# Nanobody variants against a bacterial toxin-antitoxin protein

The target was the cytotoxic translational repressor of a bacterial toxin-antitoxin stability system.

Target sequence: MKVFYTSRVKKSVEKMPQEQQEIFYRLVKDIQLNGPVRFNWPHYGILTGTHTHHCHLSRDWVACWYETVKGIEVEVTYAGSRGKAPYAKH

Starting nanobody, numbered sequentially along the chain: QLQLVESGGGLVQAGGSLRLSCTASGSVDYQGWFRQGPGKEREFVAYIDVSSGRTYYADSVKGRFTISRDNAKNTLYLQMNSLKSEDTAVYYCAALLGLRGGSLTVWGKGTRVTVSS

This is the structural model for those sequences.
């Protein structure tokens, strides 16, 4: 699948500790190869009202993503600290 | 409470076939298979988006395994063909049900598949 994110999200990733950045890129690769539903990622879940997927990259860092074109495209809508995470609304 | 009941594991000769089943006790949004081989981490095998019927496969099983679902029975199938010794693992069913403000993920207890050479 194609995975994209805005420069705003990219900058947010770059502010994370290097270890968390590497985990984030591994998540992106996993979505690209295996699809948007990542059952095996820590604290993985979906908010059904918005169809937003989320998981922990680690204890304090999270990512959110949304399937923009079903089966084709995913947008990463958030990557950053858990305390600032938007919950899954369009 | 959502429950998953797996069946169909066993011993099979390399090159052979086996079909796994997983029945969910209620409606789910996604249902799939993972596996854990000896000394390995649990890995993704395949899943289905129940509403769309869209399927996803790990590269290691594409062309050999087919996931399908009987939605009337809430039962997921994994048809495994051209089995290799590397497919030896405990196979786990997983399901995800979206809830207001969250989701519920449920795992089965697993069914063992052993591929002998």
């Amino acid at each position: 699948m194609k995975v994209f994110y805005t420069s705003r999200v990219k900058k947010s990733v770059e502010k994370m500790p290097q270890e968390q950045q590497e985990i984030f890129y591994r998540l992106v690769k996993d979505i690209q190869l295996n699809g948007p539903v990542r059952f095996n990622w820590p604290h993985y879940g979906i908010l059904t009202g918005t169809h937003t997927h989320h998981c922990h990259l680690s204890r304090d860092w999270v990512a959110c993503w949304y399937e923009t074109v079903k089966g084709i495209e995913v947008e990463v809508t958030y990557a950053g600290s858990r305390g600032k995470a938007p919950y899954a609304k369009h | 409470q959502l429950q998953l009941v797996e069946s169909g594991g066993g011993l099979v000769q390399a090159g052979g076939s086996l079909r796994l089943s997983c029945t969910a006790s209620g409606s789910v949004d996604y249902q799939g298979w993972f596996r854990q081989g000896p000394g390995k981490e649990r890995e993704f095998v395949a899943y289905i988006d129940v509403s769309s019927g869209r399927t996803y496969y790990a590269d290691s099983v594409k062309g050999r395994f087919t996931i399908s679902r009987d939605n009337a029975k809430n039962t997921l199938y994994l048809q495994m063909n051209s089995l290799k010794s590397e497919d030896t693992a405990v196979y786990y069913c997983a399901a995800l049900l979206g809830l207001r403000g969250g989701s519920l993920t449920v795992w089965g207890k697993g069914t063992r598949v052993t591929v002998s050479s």

All structures and binding effects described here were computed, and none was measured.

## S51→K/G101→P

S51→K/G101→P was predicted to make the nanobody bind far worse. Its S51, in CDR2, had made no lasting contact, and G101, in CDR3, had only grazed target L47, yet the mutant had no reliable bound pose. Proline may have blocked a loop shape that glycine allowed, though the lysine could also have contributed. The starting design remained the parent sequence.

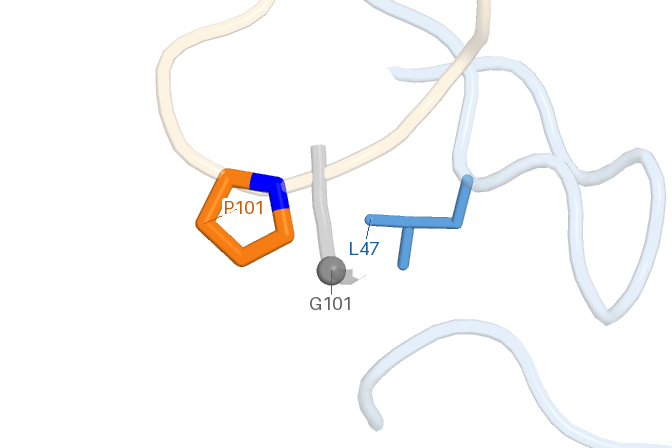
G101→P overlaid on the parent's pose near target L47, with the old side chain gray, the new one orange and the target blue. The close-ups each come from a single predicted structure, whose polar contacts are dashed; the text goes by what most predictions agree on, which may be fewer bonds.

## G102→E

The predicted binding call for G102→E was a gain. This CDR3 glycine had only brushed target I46, L47 and T48, whereas glutamate packed against L47 and hydrogen-bonded to target H54. Backbone hydrogen bonds also appeared from binder G101 to target T48 and from binder S103 to target I46, suggesting that the new side chain helped seat the loop along the target's strand. This mutant became the parent sequence.

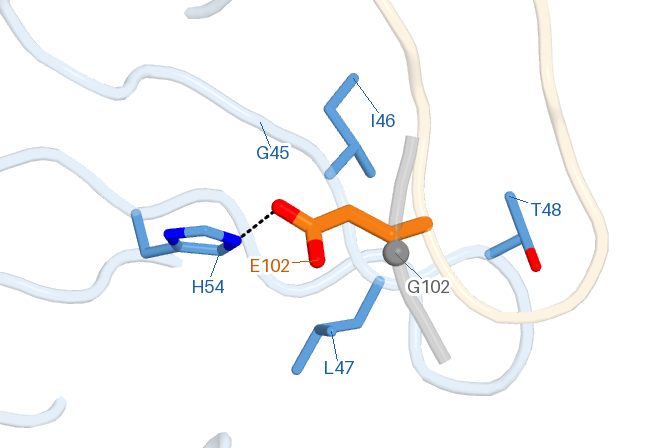
G102→E beside target G45, I46, L47, T48 and H54.

## Q31→M/E102→G

With Q31→M/E102→G, the binder was expected to bind less tightly. Position 31 hardly touched target F39 with either side chain. Returning to glycine at 102 removed the contacts with target L47 and H54, and the recently gained backbone bonds of binder G101 and S103 went too. That reversal was the likelier cause, and the parent sequence kept E102.

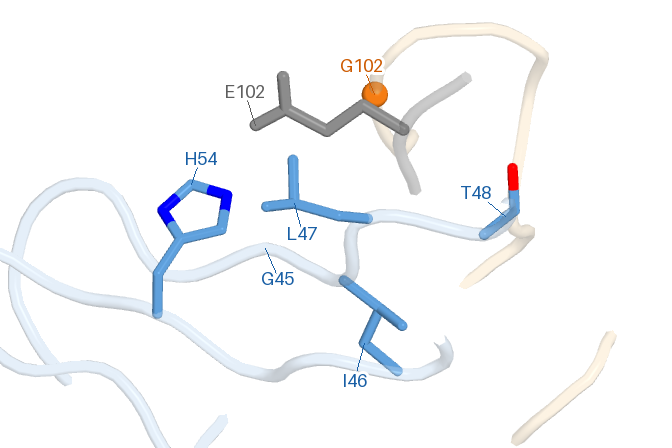
E102→G beside target I46, L47, T48 and H54.

## A95→K

A95→K made modelled binding far worse and was dropped. The alanine, at the base of CDR3, had made only glancing contact with target F39, but lysine left no dependable pose. So light a contact did not explain the loss; perhaps there was no room for a long, charged side chain.

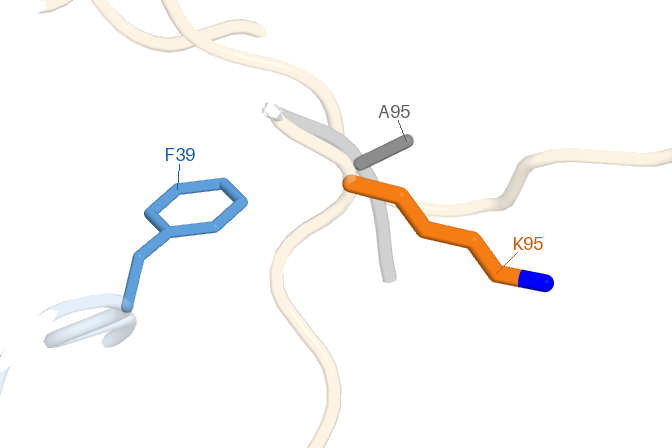
A95→K overlaid on the parent's pose near target F39.

## Y30→D/L99→Y/G101→L

The computed call for Y30→D/L99→Y/G101→L was a large loss, with no convincing complex. Binder Y30, in CDR1, had rested against target V37, F39 and I46, a hydrophobic patch poorly suited to aspartate. In CDR3, L99 had skimmed target T48 and the G101 backbone had hydrogen-bonded to it, so added bulk there may also have hurt. None of the replacements was kept.

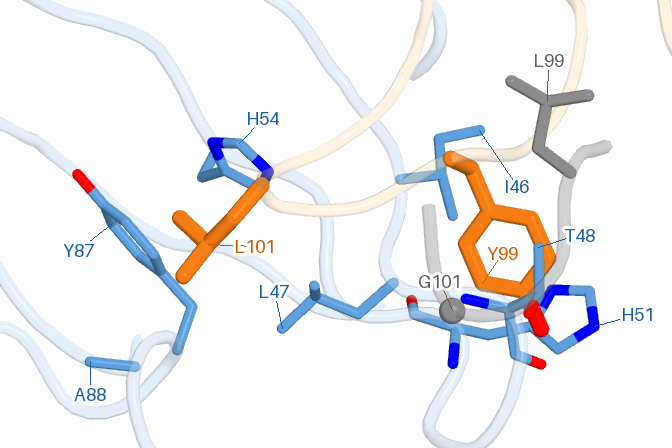
G101→L and L99→Y overlaid on the parent's pose near target I46, L47, T48, H51 and H54.

## S52→Y/R54→H/L96→Y

With S52→Y/R54→H/L96→Y, the binder was expected to bind far less tightly. In CDR2, S52 had grazed target K70 and R54 had leaned on target G71, while L96 in CDR3 had nestled among target F39, Y44 and I46. The mutant could not be placed with any certainty. Tyrosine may have crowded the leucine's site, but any of the three could have been responsible, and the parent sequence stood.

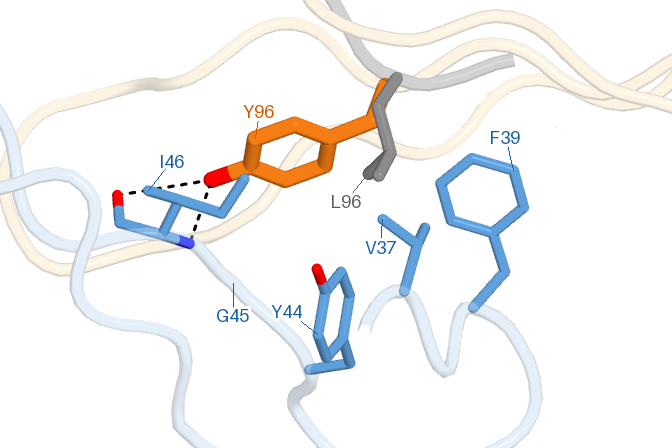
L96→Y among target V37, F39, Y44, G45 and I46.

## D49→R/L96→V/G101→Y

D49→R/L96→V/G101→Y was predicted to weaken binding greatly, and it gave no settled pose. Binder D49 had formed a salt bridge with target K70, which arginine would tend to repel. Valine offered less reach than L96 toward target F39, Y44 and I46, and tyrosine replaced the glycine bonded to target T48. Each was a plausible cost, and all were discarded.

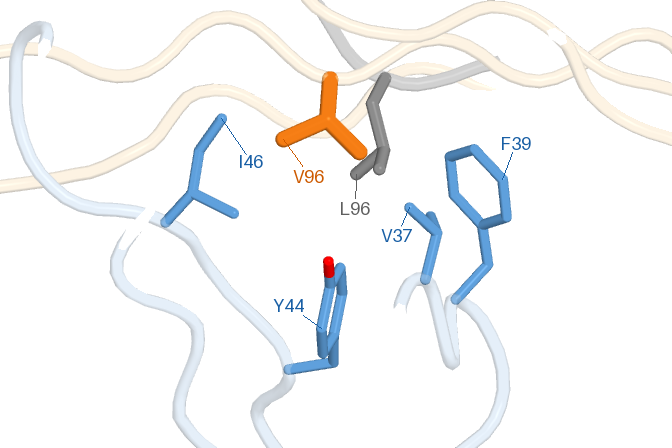
L96→V among target V37, F39, Y44 and I46.

## D49→S/G101→P/E102→G

The prediction for D49→S/G101→P/E102→G was a large loss, with no trustworthy pose. Serine lacked the charge that had paired with target K70, and glycine lacked the side chain that had reached target L47 and H54. Proline, rigid and without an amide hydrogen, may have disturbed the backbone bonding to target T48. The parent sequence was unchanged.

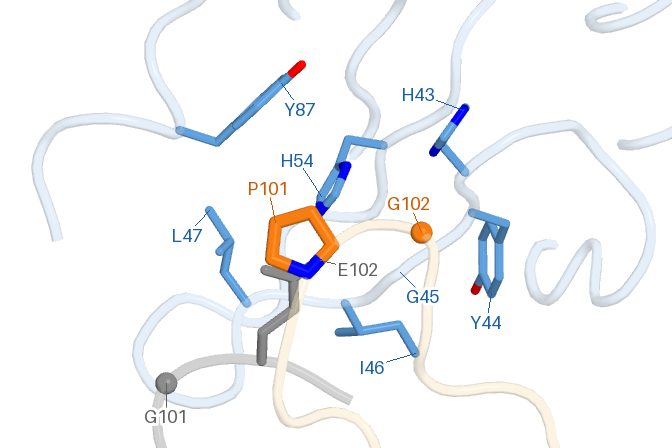
G101→P and E102→G overlaid on the parent's pose near target Y44, G45, I46, L47 and H54.

## L97→R/G101→P/E102→G

With L97→R/G101→P/E102→G, much weaker binding was expected, and no clear bound arrangement emerged. Binder L97 had no steady partner, but G101 and E102 had tied CDR3 to target L47, T48 and H54. Proline at 101 had again accompanied a large loss, which made it a suspect, although it was not tested alone. The mutant was set aside.

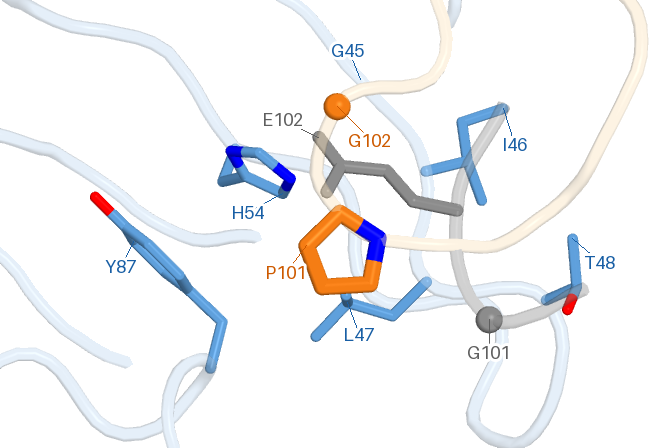
G101→P and E102→G overlaid on the parent's pose near target I46, L47, T48 and H54.

## Y56→H/A95→L/L96→T

Y56→H/A95→L/L96→T made predicted binding far worse and left the pose uncertain. Binder Y56 had lain across target N34, G35 and P36, a surface that histidine might cover less well. The other replacements added bulk at 95, which had grazed target F39, and put a small polar residue where L96 had met target F39, Y44 and I46. Their effects could not be separated, and none was carried forward.

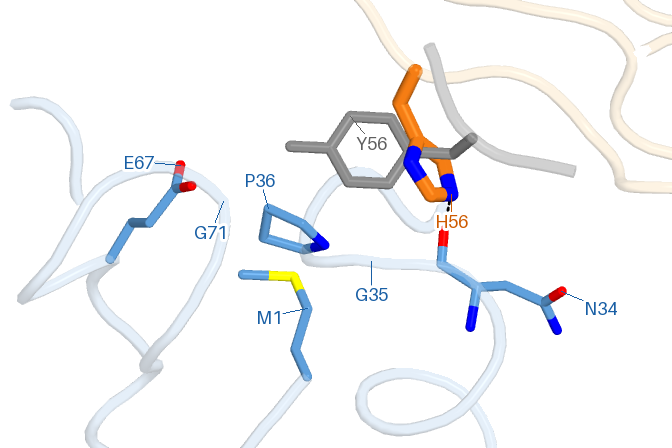
Y56→H near target N34, G35, P36 and E67.

## R54→S

The modelled call for R54→S was a large loss. The binder's arginine had packed against G71 in a target loop, and with serine no reliable complex was found. Serine was probably too short to reach, though that modest contact hardly accounted for so large an effect. The parent sequence retained R54.

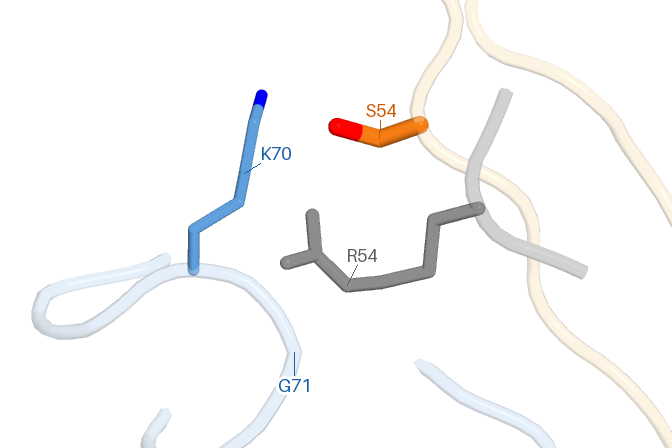
R54→S beside target K70 and G71.

## R54→Q

With R54→Q, the binder was expected to hold the target far less tightly. A pose survived, but glutamine only brushed target G71, and a backbone hydrogen bond from binder G101 to target T48 disappeared. Since neither a short nor a longer neutral residue could stand in, arginine's full reach or its charge may have mattered. R54 stayed.

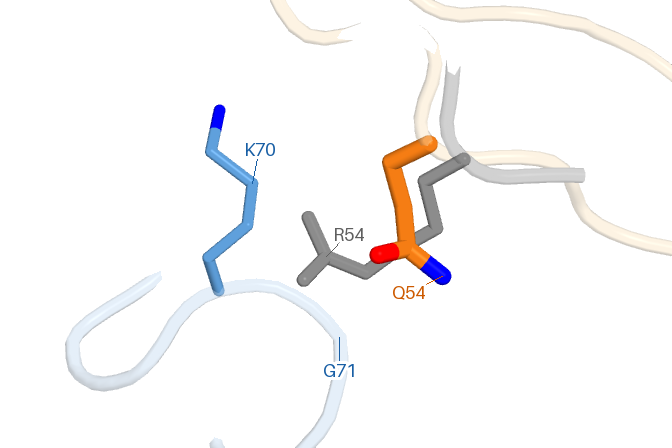
R54→Q beside target K70 and G71.

## L97→R/E102→G/T105→I

L97→R/E102→G/T105→I was predicted to make the nanobody bind better. Near the end of CDR3, T105 had packed against target F39, whereas isoleucine lay against target Y44. Position 97 had no steady contact before or after. Glycine at 102 again gave up the packing on target L47 and the bond to H54, and binder G101 and S103 each lost a backbone bond.

Isoleucine against an aromatic ring may have outweighed those costs, but an indirect benefit from R97 could not be excluded. The contrast with L97→R/G101→P/E102→G also added to the suspicion of proline. All three replacements entered the parent sequence.

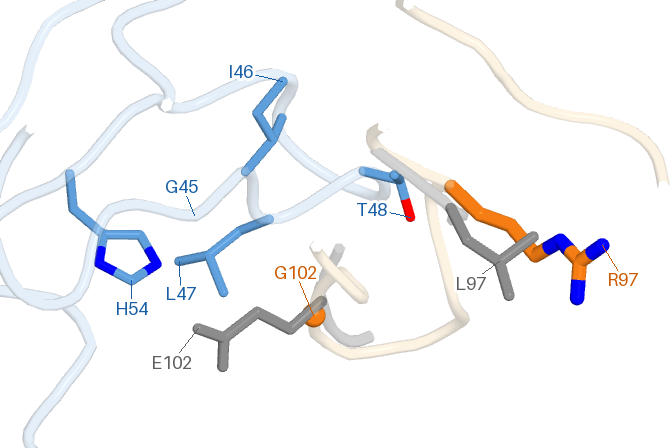
E102→G and L97→R with target G45, I46, L47, T48 and H54.

## Y30→R/Y47→H/S103→T

The predicted call for Y30→R/Y47→H/S103→T was a large loss, without a credible pose. Both binder tyrosines had covered target V37 and F39, with Y47 also hydrogen-bonding to the V37 backbone. Arginine and histidine probably suited that greasy surface less well. Threonine added a branch where S103 had packed against target I46 and bonded to its backbone, another possible cost. The mutant was not kept.

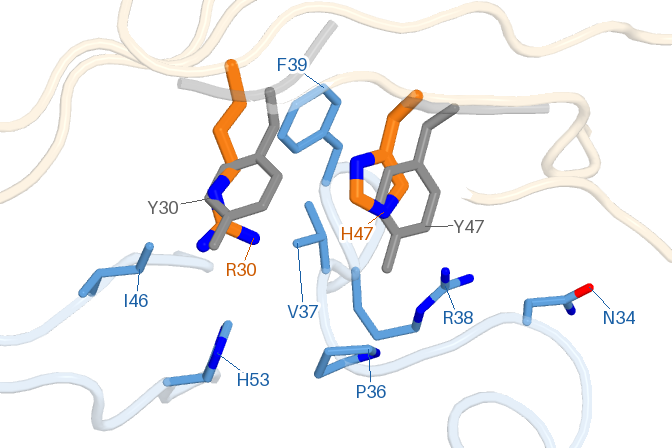
Y30→R and Y47→H around target N34, V37, F39 and I46.

## Q31→Y/A94→W

With Q31→Y/A94→W, the binder was expected to bind much less tightly. Tryptophan touched target V37 as well as F39, alanine's original partner, while position 31 lost its faint contact with F39. Binder Y30 and Y47 both left F39, the former for target H53 and E67 and the latter gaining a bond to the target's N34 backbone. Binder F34 also lost target N40.

The bulky tryptophan may have pried the interface into a poorer arrangement despite the new contacts, although it was not tested alone. The parent sequence stood.

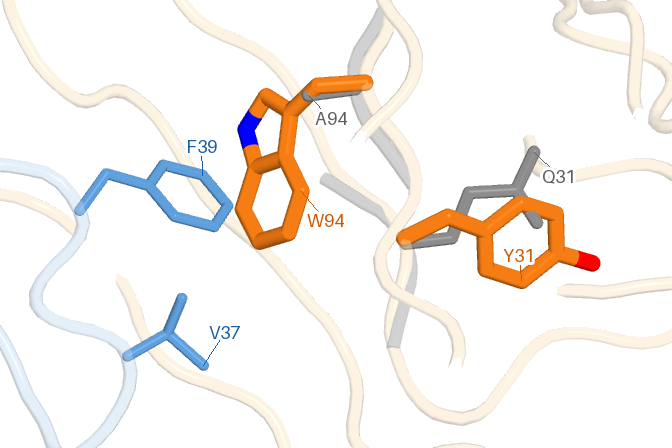
A94→W and Q31→Y near target V37 and F39, with the parent overlaid on the mutant's pose.

## R54→Y/L96→P

R54→Y/L96→P made computed binding far worse, leaving no well-defined complex. It removed the arginine next to target G71, already sensitive to single replacements, and the leucine that had met target F39, Y44 and I46. Proline may also have distorted the start of CDR3. Neither replacement was retained.

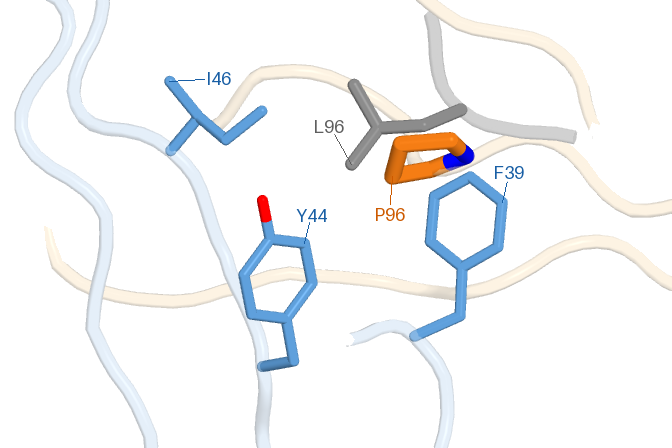
L96→P beside target F39, Y44 and I46.

## G98→L/G102→E

The predicted binding call for G98→L/G102→E was a gain. Binder G98 had only grazed target T48, whereas leucine packed against the hydrophobic target I46. Glutamate at 102 turned faint contacts into hydrogen bonds with target H54 and the I46 backbone. Binder G101 and S103 paired backbone to backbone with target T48 and I46 respectively, and binder Y30 gained a hydrogen bond to target H51.

Glutamate had helped on its own earlier and probably did so again, while the leucine's share remained unknown. Both replacements were kept.

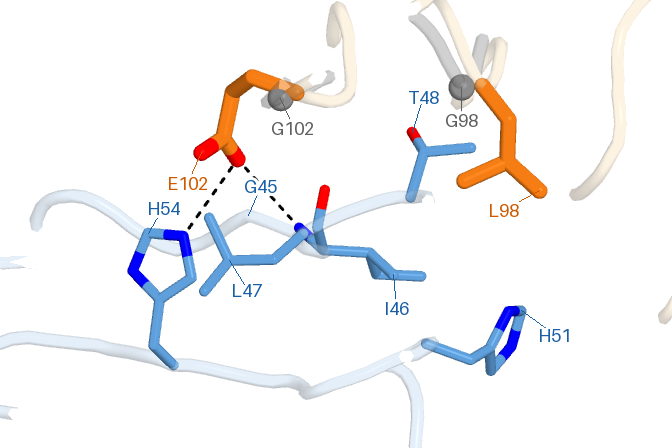
G102→E and G98→L beside target I46, L47, T48, H51 and H54.

## What the predictions favored

The best design carried L97→R/G98→L/G102→E/T105→I and was predicted to bind far better than the start, with a confidently modelled interface.

Final sequence: QLQLVESGGGLVQAGGSLRLSCTASGSVDYQGWFRQGPGKEREFVAYIDVSSGRTYYADSVKGRFTISRDNAKNTLYLQMNSLKSEDTAVYYCAALRLLRGESLIVWGKGTRVTVSS

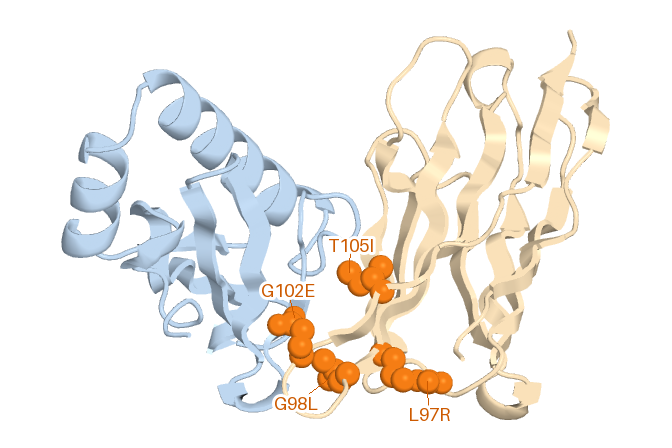
The whole final complex, with the target pale blue, the binder pale orange and the side chains that differ from the start as orange spheres.

The predictions favored a close hydrophobic fit around target V37, F39, Y44 and I46. The binder's aromatic Y30, F34, Y47 and W107 surrounded F39 together with the small A94, while its aliphatic L96, L98 and I105 covered Y44 and I46 between them. They also favored a CDR3 hydrogen-bonded along target I46 to T48, with glycine at 101, serine at 103 and a glutamate at 102 reaching target H54. Around CDR2, the best design kept acidic D49 opposite target K70, the long R54 against target G71 and aromatic Y56 over target N34 to P36.

The clearest things to avoid, from single replacements in the binder, were lysine at 95 and serine or glutamine at 54. Combined replacements argued less directly against proline or bulk at 101, a large ring at 94, charge at 30, and giving up D49 or L96.